# Design review: a nanobody against a Poribacteria DUF503 protein

Target, a DUF503 domain-containing protein from a Poribacteria bacterium: MGPLPTVAYFHKGCGCESHPQLTDTFMHIGVCKIRLRIPESHSLKAKRRVVKSLIARLKNRFNIAIAEVEALEAHQFAILAAVSVSNDAVHLNKIISHLITFVETNVEAELVDYETEFFF

Starting nanobody (VHH), numbered sequentially rather than by an antibody scheme: QVQLQESGGGLVQPGGSLRLSCAASGSISSNNLMGWYRQVPGKERELVATINSRGRTNFADSARGRFTISRGNAKNTVYLQMNNLKPEDTAVYYCWSLNGYYDPDATWGQGTQVTVSS

A model of the two together, with the target as the first chain:
């Protein structure tokens, strides 16, 4: 995910040295990519049922946007991406940490790995 | 608990360079997110740069193109290389770490002063 556009006035040659920054410390975007294995899934339909159920439960518990983003045709793997926004990176980590804990307790999908990235 | 120790701050002339180091000890998650904040007295801390467990990096607009962030060989040390320093980079720089082992609180270092004299 690339950086957000910055809207600012540029006053070359006017002596104005500073510019407003709309993406400064007020907005942090947290992205978590989650890699799952679904060992009991033996069809794409079975995998999609597990993924849809997990996504619904995650959206119910957390203020996030989430979707399956890779491995869409794999019968036993899914890659999800979850996104949240906050004015505080510590708060984003709390959301992501609790989300990962919830995923780890899921009996139908095994957490293989995850990766977090903050944009600011 | 994770503990962070910064080093490398100091006084430098405009246009100069400094390299900050942050050594993490204790229970470091393999999925950690590490980075640097800076704080000018009387202002909120602002995020400067992050590096995740896979080496992906992100920078504030004010740092992009001038600063780089990297991990050491053991991945529990993070470096901030600051080039073409400007007086507005003067601040206390704090290392921080977000641990993924169900500990939602960030860990902060003690801070190291960077002063860019005009």
């Amino acid at each position: 995910m690339g950086p957000l556009p910055t809207v600012a006035y540029f006053h070359k040659g006017c002596g104005c040295e500073s510019h407003p920054q709309l993406t400064d410390t007020f907005m942090h975007i947290g992205v978590c990519k989650i890699r799952l294995r679904i060992p009991e899934s033996h069809s794409l339909k079975a995998k999609r049922r597990v993924v849809k159920s997990l996504i619904a439960r995650l959206k119910n518990r957390f203020n996030i946007a989430i979707a399956e983003v890779e491995a869409l045709e794999a019968h036993q793997f899914a890659i999800l991406a979850a996104v949240s926004v906050s004015n505080d990176a510590v708060h984003l980590n709390k959301i992501i940490s609790h989300l990962i804990t919830f995923v780890e307790t899921n009996v139908e999908a095994e957490l293989v790995d995850y990766e977090t990235e903050f944009f600011f | 608990q994770v503990q962070l120790q910064e080093s490398g701050g100091g006084l430098v002339q405009p246009g100069g360079s400094l390299r900050l180091s942050c050594a993490a000890s204790g229970s470091i998650s393999s999925n950690n997110l590490m980075g640097w904040y800076r704080q000018v007295p009387g202002k909120e801390r602002e995020l400067v740069a992050t590096i995740n467990s896979r080496g992906r990096t992100n920078f504030a607009d004010s740092a992009r193109g001038r600063f780089t962030i990297s991990r050491g060989n053991a991945k529990n040390t993070v470096y901030l290389q600051m080039n073409n320093l400007k007086p507005e980079d003067t601040a206390v720089y704090y290392c921080w770490s977000l641990n993924g082992y169900y500990d939602p609180d960030a860990t902060w270092g003690q801070g190291t002063q960077v002063t860019v004299s005009s």

The site on the target combined a helical face, running from A89 to E104, with a strand from D113 to F119 and the terminal F120. The strand offered exposed backbone, the acidic D113, E115 and E117, and the aromatic Y114, F118 and F119. In the starting design, the binder's CDR1 and CDR2 lay along this strand, while CDR3 reached across to the helix.

All structures and changes in binding were computed, and none was confirmed by measurement. Each mutant carried one substitution and was compared with the reference, the best design up to that point.

## CDR3 at the helix and CDR2 at the acidic strand

With G100R in place, the target was predicted to be engaged better than by the starting design. Glycine in this CDR3 position had offered only a backbone hydrogen bond to target Y114. Arginine instead packed against Y114 and the helix residue E104, forming a salt bridge with the latter. Elsewhere, binder N99 gained a backbone hydrogen bond to target S97, while binder N31 lost its hydrogen bonds to the strand and binder D105 its salt bridge with target K94. A long cationic side chain plausibly repaid those losses by filling space beside an aromatic ring and reaching an acid. This mutant became the reference.

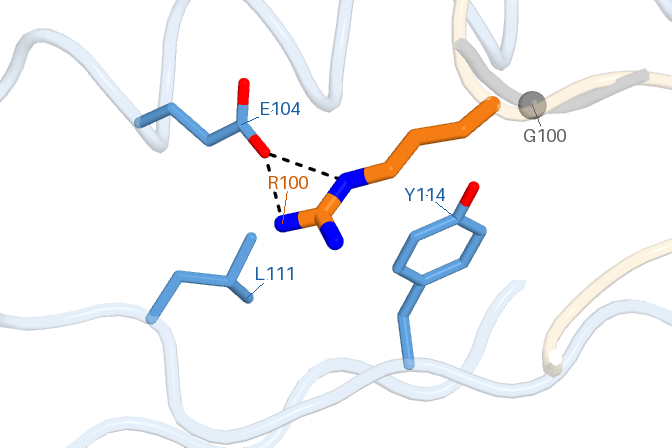
G100R with target E104, L111 and Y114, showing the old side chain in gray, the new one in orange and target residues in blue. These views use one predicted model apiece and draw its polar contacts as dashes; the text goes by what most predictions agree on, which may be fewer bonds.

The predicted effect of R56H on binding was strongly detrimental. In CDR2, arginine had formed a salt bridge with target E115 and lain against E117. Histidine packed on target F119 instead, and the nanobody adopted a different pose. Being shorter and mostly uncharged at neutral pH, histidine was probably a poor partner for the glutamates.

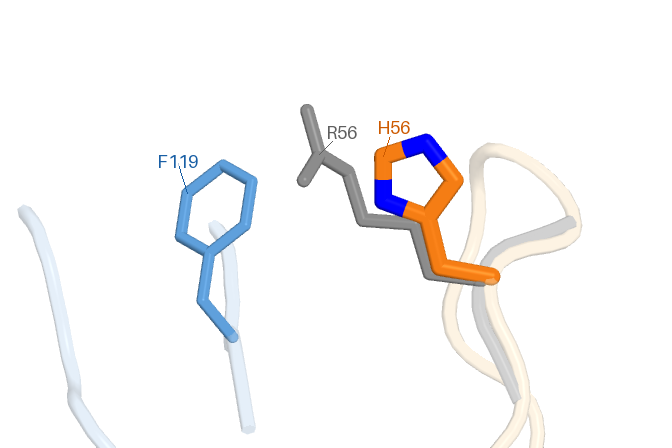
R56H beside target F119, with the old binder laid onto the new pose.

For Y102R, the computation gave weaker binding. This CDR3 tyrosine had rested on N93, K94 and H98 of the target helix, whereas arginine only grazed H98. New contacts from binder N31 and P104 did not compensate. The flat ring likely suited this surface better than a flexible chain bringing positive charge near target K94.

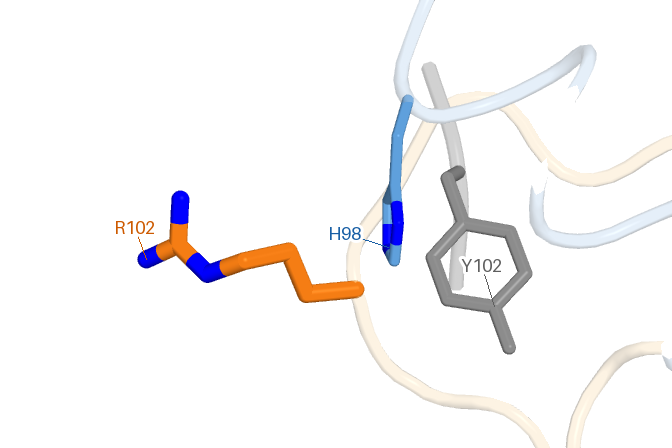
Y102R beside target H98, with the old binder laid onto the new pose.

## CDR1 at the strand edge and CDR3 on the helical face

L33T was predicted to be favorable for binding. Leucine in CDR1 had packed on target T116 and F118. Threonine kept the F118 contact and hydrogen-bonded to both the backbone and side chain of T116. Binder L98 also settled against T116, and binder L47 against target A89. Binder R54 moved away from the like-charged target R35, and binder R56 lost its salt bridge with E115. A small side chain bearing a hydroxyl and a methyl seemed well matched to a polar strand edge next to an aromatic ring. The reference now carried G100R+L33T.

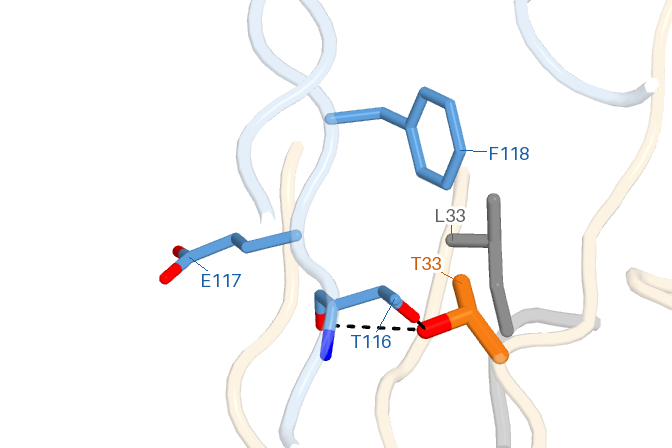
L33T with target T116, E117 and F118.

The Y102N mutant was expected to bind worse than this reference. Tyrosine, by then lying on target K94, S97 and H98, gave way to an asparagine with no persistent target contact. Binder N99 gained a backbone hydrogen bond to target N93, but binder R100 lost its packing on E104. The amide was probably too small to replace the ring against the helix.

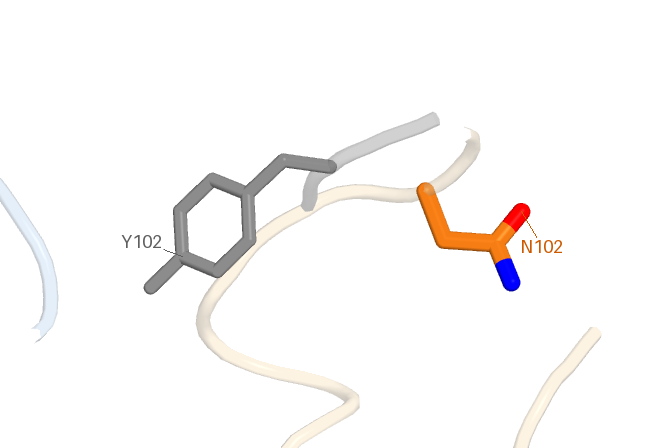
Y102N, with the old binder laid onto the new pose and no target residue near enough to draw.

## CDR2 along the strand and around F120

With N52Q in place, modelled engagement of the target was far worse. The CDR2 asparagine had hydrogen-bonded to target E115 and the backbone of T116. The glutamine mutant could not be placed with confidence, so its contacts were unknown. Because the amide was conserved, the likeliest explanation was that one extra methylene upset a closely spaced fit to the strand.

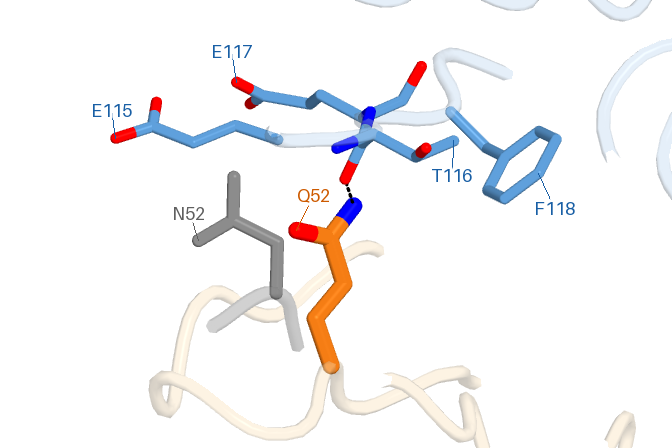
N52Q with target E115, T116, E117 and F118.

The computed effect of R56Q was severely detrimental. In this reference, arginine packed on target E117 and formed a salt bridge with it. With glutamine, no reliable pose emerged. Together with the histidine mutant, this suggested that the acidic strand called for a long, positively charged side chain here, whichever glutamate it paired with.

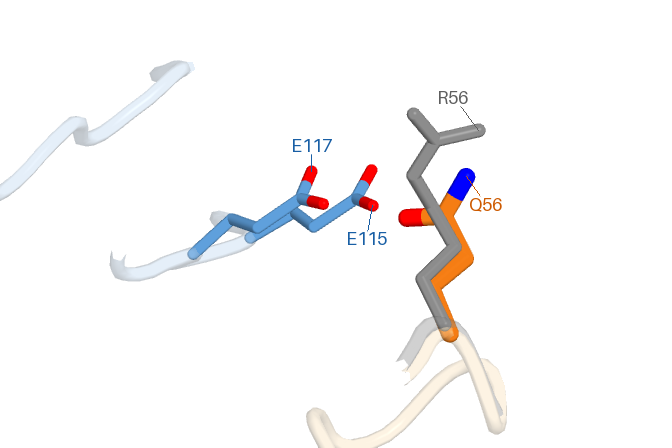
R56Q with target E115 and E117, the mutant laid onto the earlier design's pose.

For T50K, the prediction was much weaker binding. Threonine at the start of CDR2 had packed on target F120, and the lysine mutant had no dependable binding pose. A long, charged side chain may have been hard to accommodate against that ring.

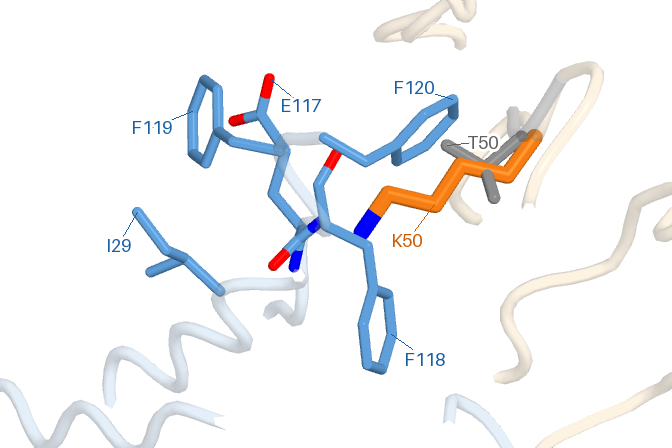
T50K with target I29 and E117 through F120, the mutant laid onto the earlier design's pose.

T50W was predicted to be highly unfavorable for binding. Tryptophan could in principle have replaced threonine's contact with aromatic packing on target F120, but the placement of the binder was again uncertain. Lack of room would account for both this result and that of lysine.

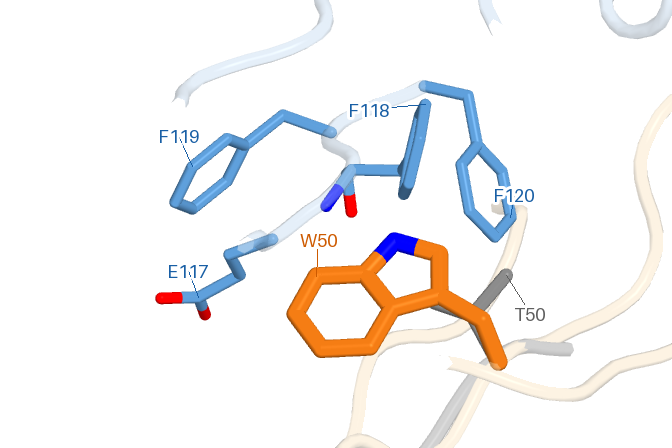
T50W with target E117 through F120, the mutant laid onto the earlier design's pose.

The T50I mutant was expected to bind far worse than the reference. Isoleucine kept threonine's branched shape and still packed on target F120, but the pose shifted. Binder T33 lost its hydrogen bonds to target T116 and binder L47 left target A89, although binder D105 regained its salt bridge with K94. All three replacements were larger than threonine and lacked its hydroxyl, so size, hydroxyl or both may have mattered. Touching F120 was not sufficient by itself.

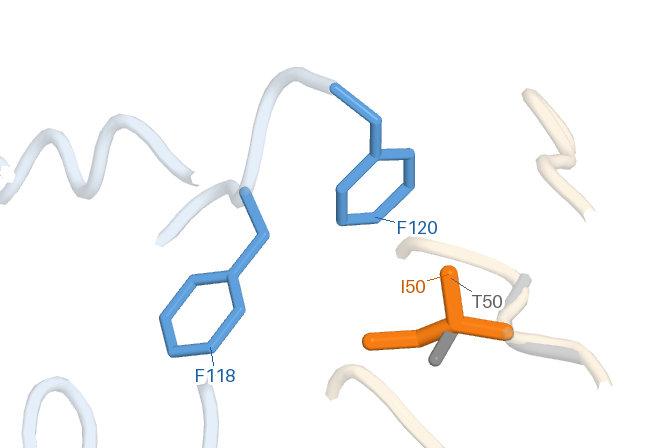
T50I with target F118 and F120, the old binder laid onto the new pose.

## CDR1 near Y114 and CDR3 across the helix

With S29A in place, the target was predicted to be engaged less well. Both serine and alanine in this CDR1 position only brushed target Y114, and binder N31 even gained a hydrogen bond to that tyrosine. The contacts did not explain the decline.

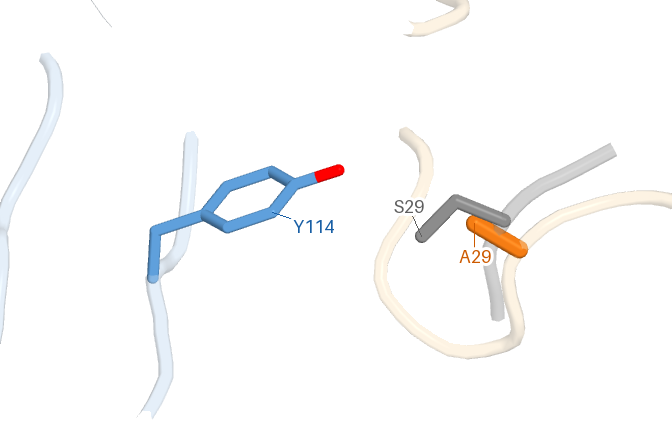
S29A beside target Y114.

The modelled effect of Y102D on binding was detrimental. Tyrosine's packing on target K94, S97 and H98 disappeared, and aspartate made no lasting contact despite the lysine on that patch. As with asparagine, binder R100 lost its packing on target E104, though binder R56 recovered a salt bridge with E115. Positive, neutral and negative replacements had all fared worse, pointing to loss of the ring rather than to charge.

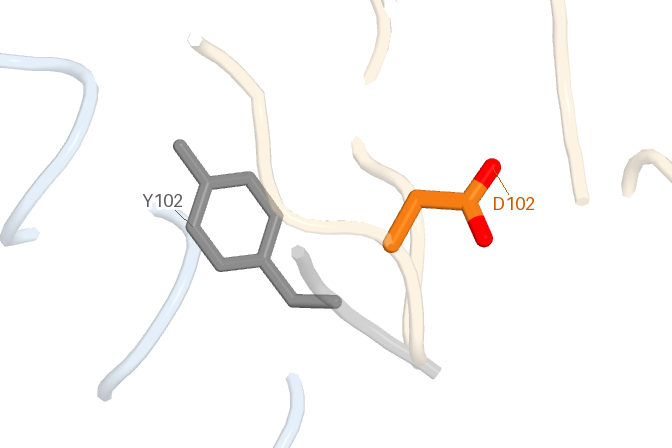
Y102D, with the old binder laid onto the new pose and no target residue near enough to draw.

For N99S, the computation gave tighter binding. Serine kept the backbone hydrogen bond that this CDR3 asparagine had made to target S97, and the differences lay elsewhere. In the framework, binder Y37 packed on target V90, binder E44 packed on target F26, and binder R45 formed a backbone-to-backbone hydrogen bond with target A89. Meanwhile, binder Y102 lost its packing on target K94 and S97. The smaller side chain may have let the nanobody settle with its framework closer to the target, at the expense of the tyrosine's contacts. The reference became G100R+L33T+N99S.

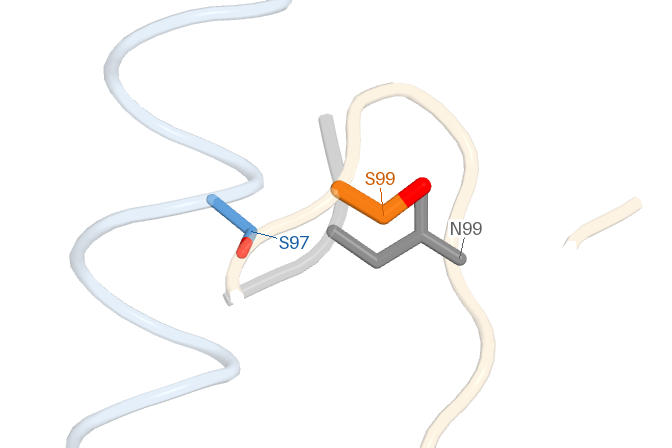
N99S beside target S97.

R100K was predicted to be strongly unfavorable for binding. Arginine had packed on target I100 and E104 and formed a salt bridge with E104. Lysine kept the E104 contacts and added a backbone hydrogen bond to target T101, but no longer touched I100. Binder R56 and Y102 regained earlier contacts, while the framework lost those of E44, R45 and L47 with target F26, A89 and H28, respectively. Charge alone was apparently insufficient, and arginine's reach and flat guanidinium may have helped hold the orientation that engaged the framework.

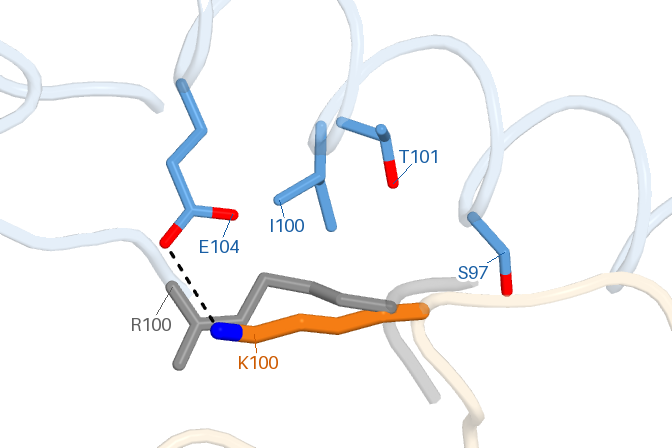
R100K with target S97, I100, T101 and E104.

## The flanks of the strand, F120 and Y114

The F59Y mutant was expected to bind far worse than the reference. Phenylalanine and tyrosine at this CDR2 position each made only glancing contact with target F120. Yet binder Y37 lost its packing on target A89 and V90, and binder E44 left target F26. The framework thus appeared to loosen, but the local contacts did not show why an added hydroxyl should cause that.

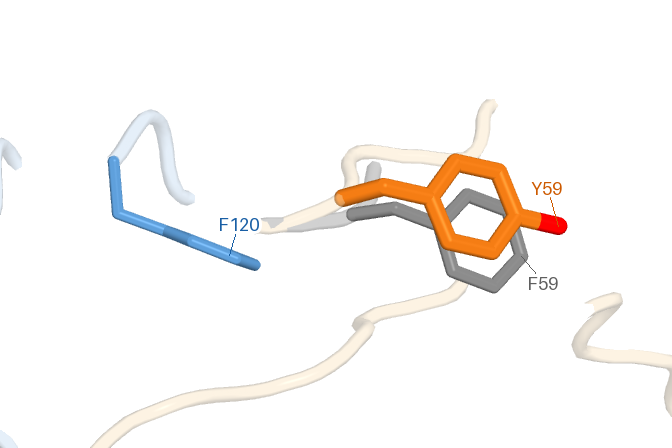
F59Y beside target F120.

With N31I in place, predicted engagement of the target was much poorer. The CDR1 asparagine had packed on target Y114, whereas isoleucine held no steady contact and the pose shifted. Binder N32 lost its hydrogen bond to Y114, and binder T33 its bonds to T116. Salt bridges gained from binder R54 to target D113 and from binder R56 to target E115 did not make up the loss. A branched, nonpolar residue may have disturbed the way CDR1 met the strand.

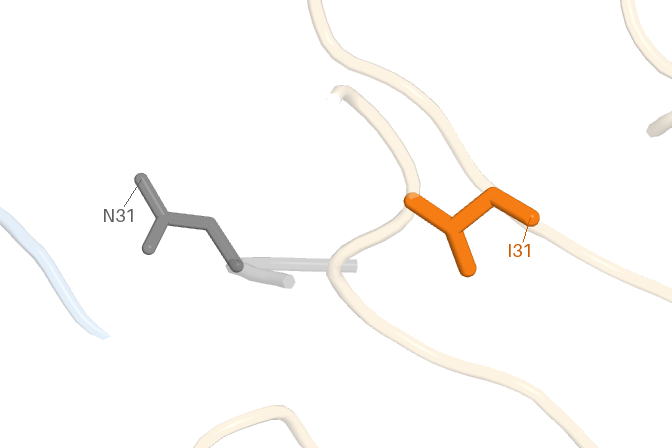
N31I, with the old binder laid onto the new pose and no target residue near enough to draw.

## What the target favored

The best design was G100R+L33T+N99S, with a confidently modelled interface and predicted binding far better than that of the starting nanobody.

Its sequence: QVQLQESGGGLVQPGGSLRLSCAASGSISSNNTMGWYRQVPGKERELVATINSRGRTNFADSARGRFTISRGNAKNTVYLQMNNLKPEDTAVYYCWSLSRYYDPDATWGQGTQVTVSS

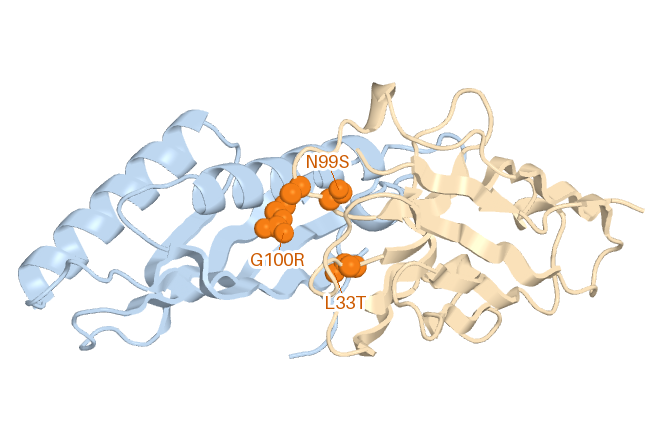
The whole final complex, with the target in pale blue, the binder in pale orange and the side chains that differ from the start as orange spheres.

Along the target strand, the predictions favored compact polar residues at the backbone and long cations at the acids. Binder T33 and N52 hydrogen-bonded to target T116, and binder N58 to the backbone of F118. Binder R54 and R56 paired with target E115 and E117, while binder N31 and N32 met Y114. Target F118 was covered by binder T33, W96 and L98, and F120 by binder L47, T50, N58 and A60.

On the helix, the predictions favored arginine at binder position 100, against target I100 and E104, and a small serine at 99. That serine came with a broader framework contact, in which binder Y37 and E44 through L47 met target F26, H28 and N87 through V90. Tyrosine was preferred at binder position 102, although it was tested only before N99S reduced its packing.

The predictions argued most strongly against enlarging binder T50 or N52, removing the charge of R56, or putting isoleucine at 31. Even conservative substitutions such as R100K, F59Y and S29A were disfavored. Overall, the models favored keeping the strand hydrogen bonds and framework contacts intact, since extra salt bridges did not rescue mutants that lost them.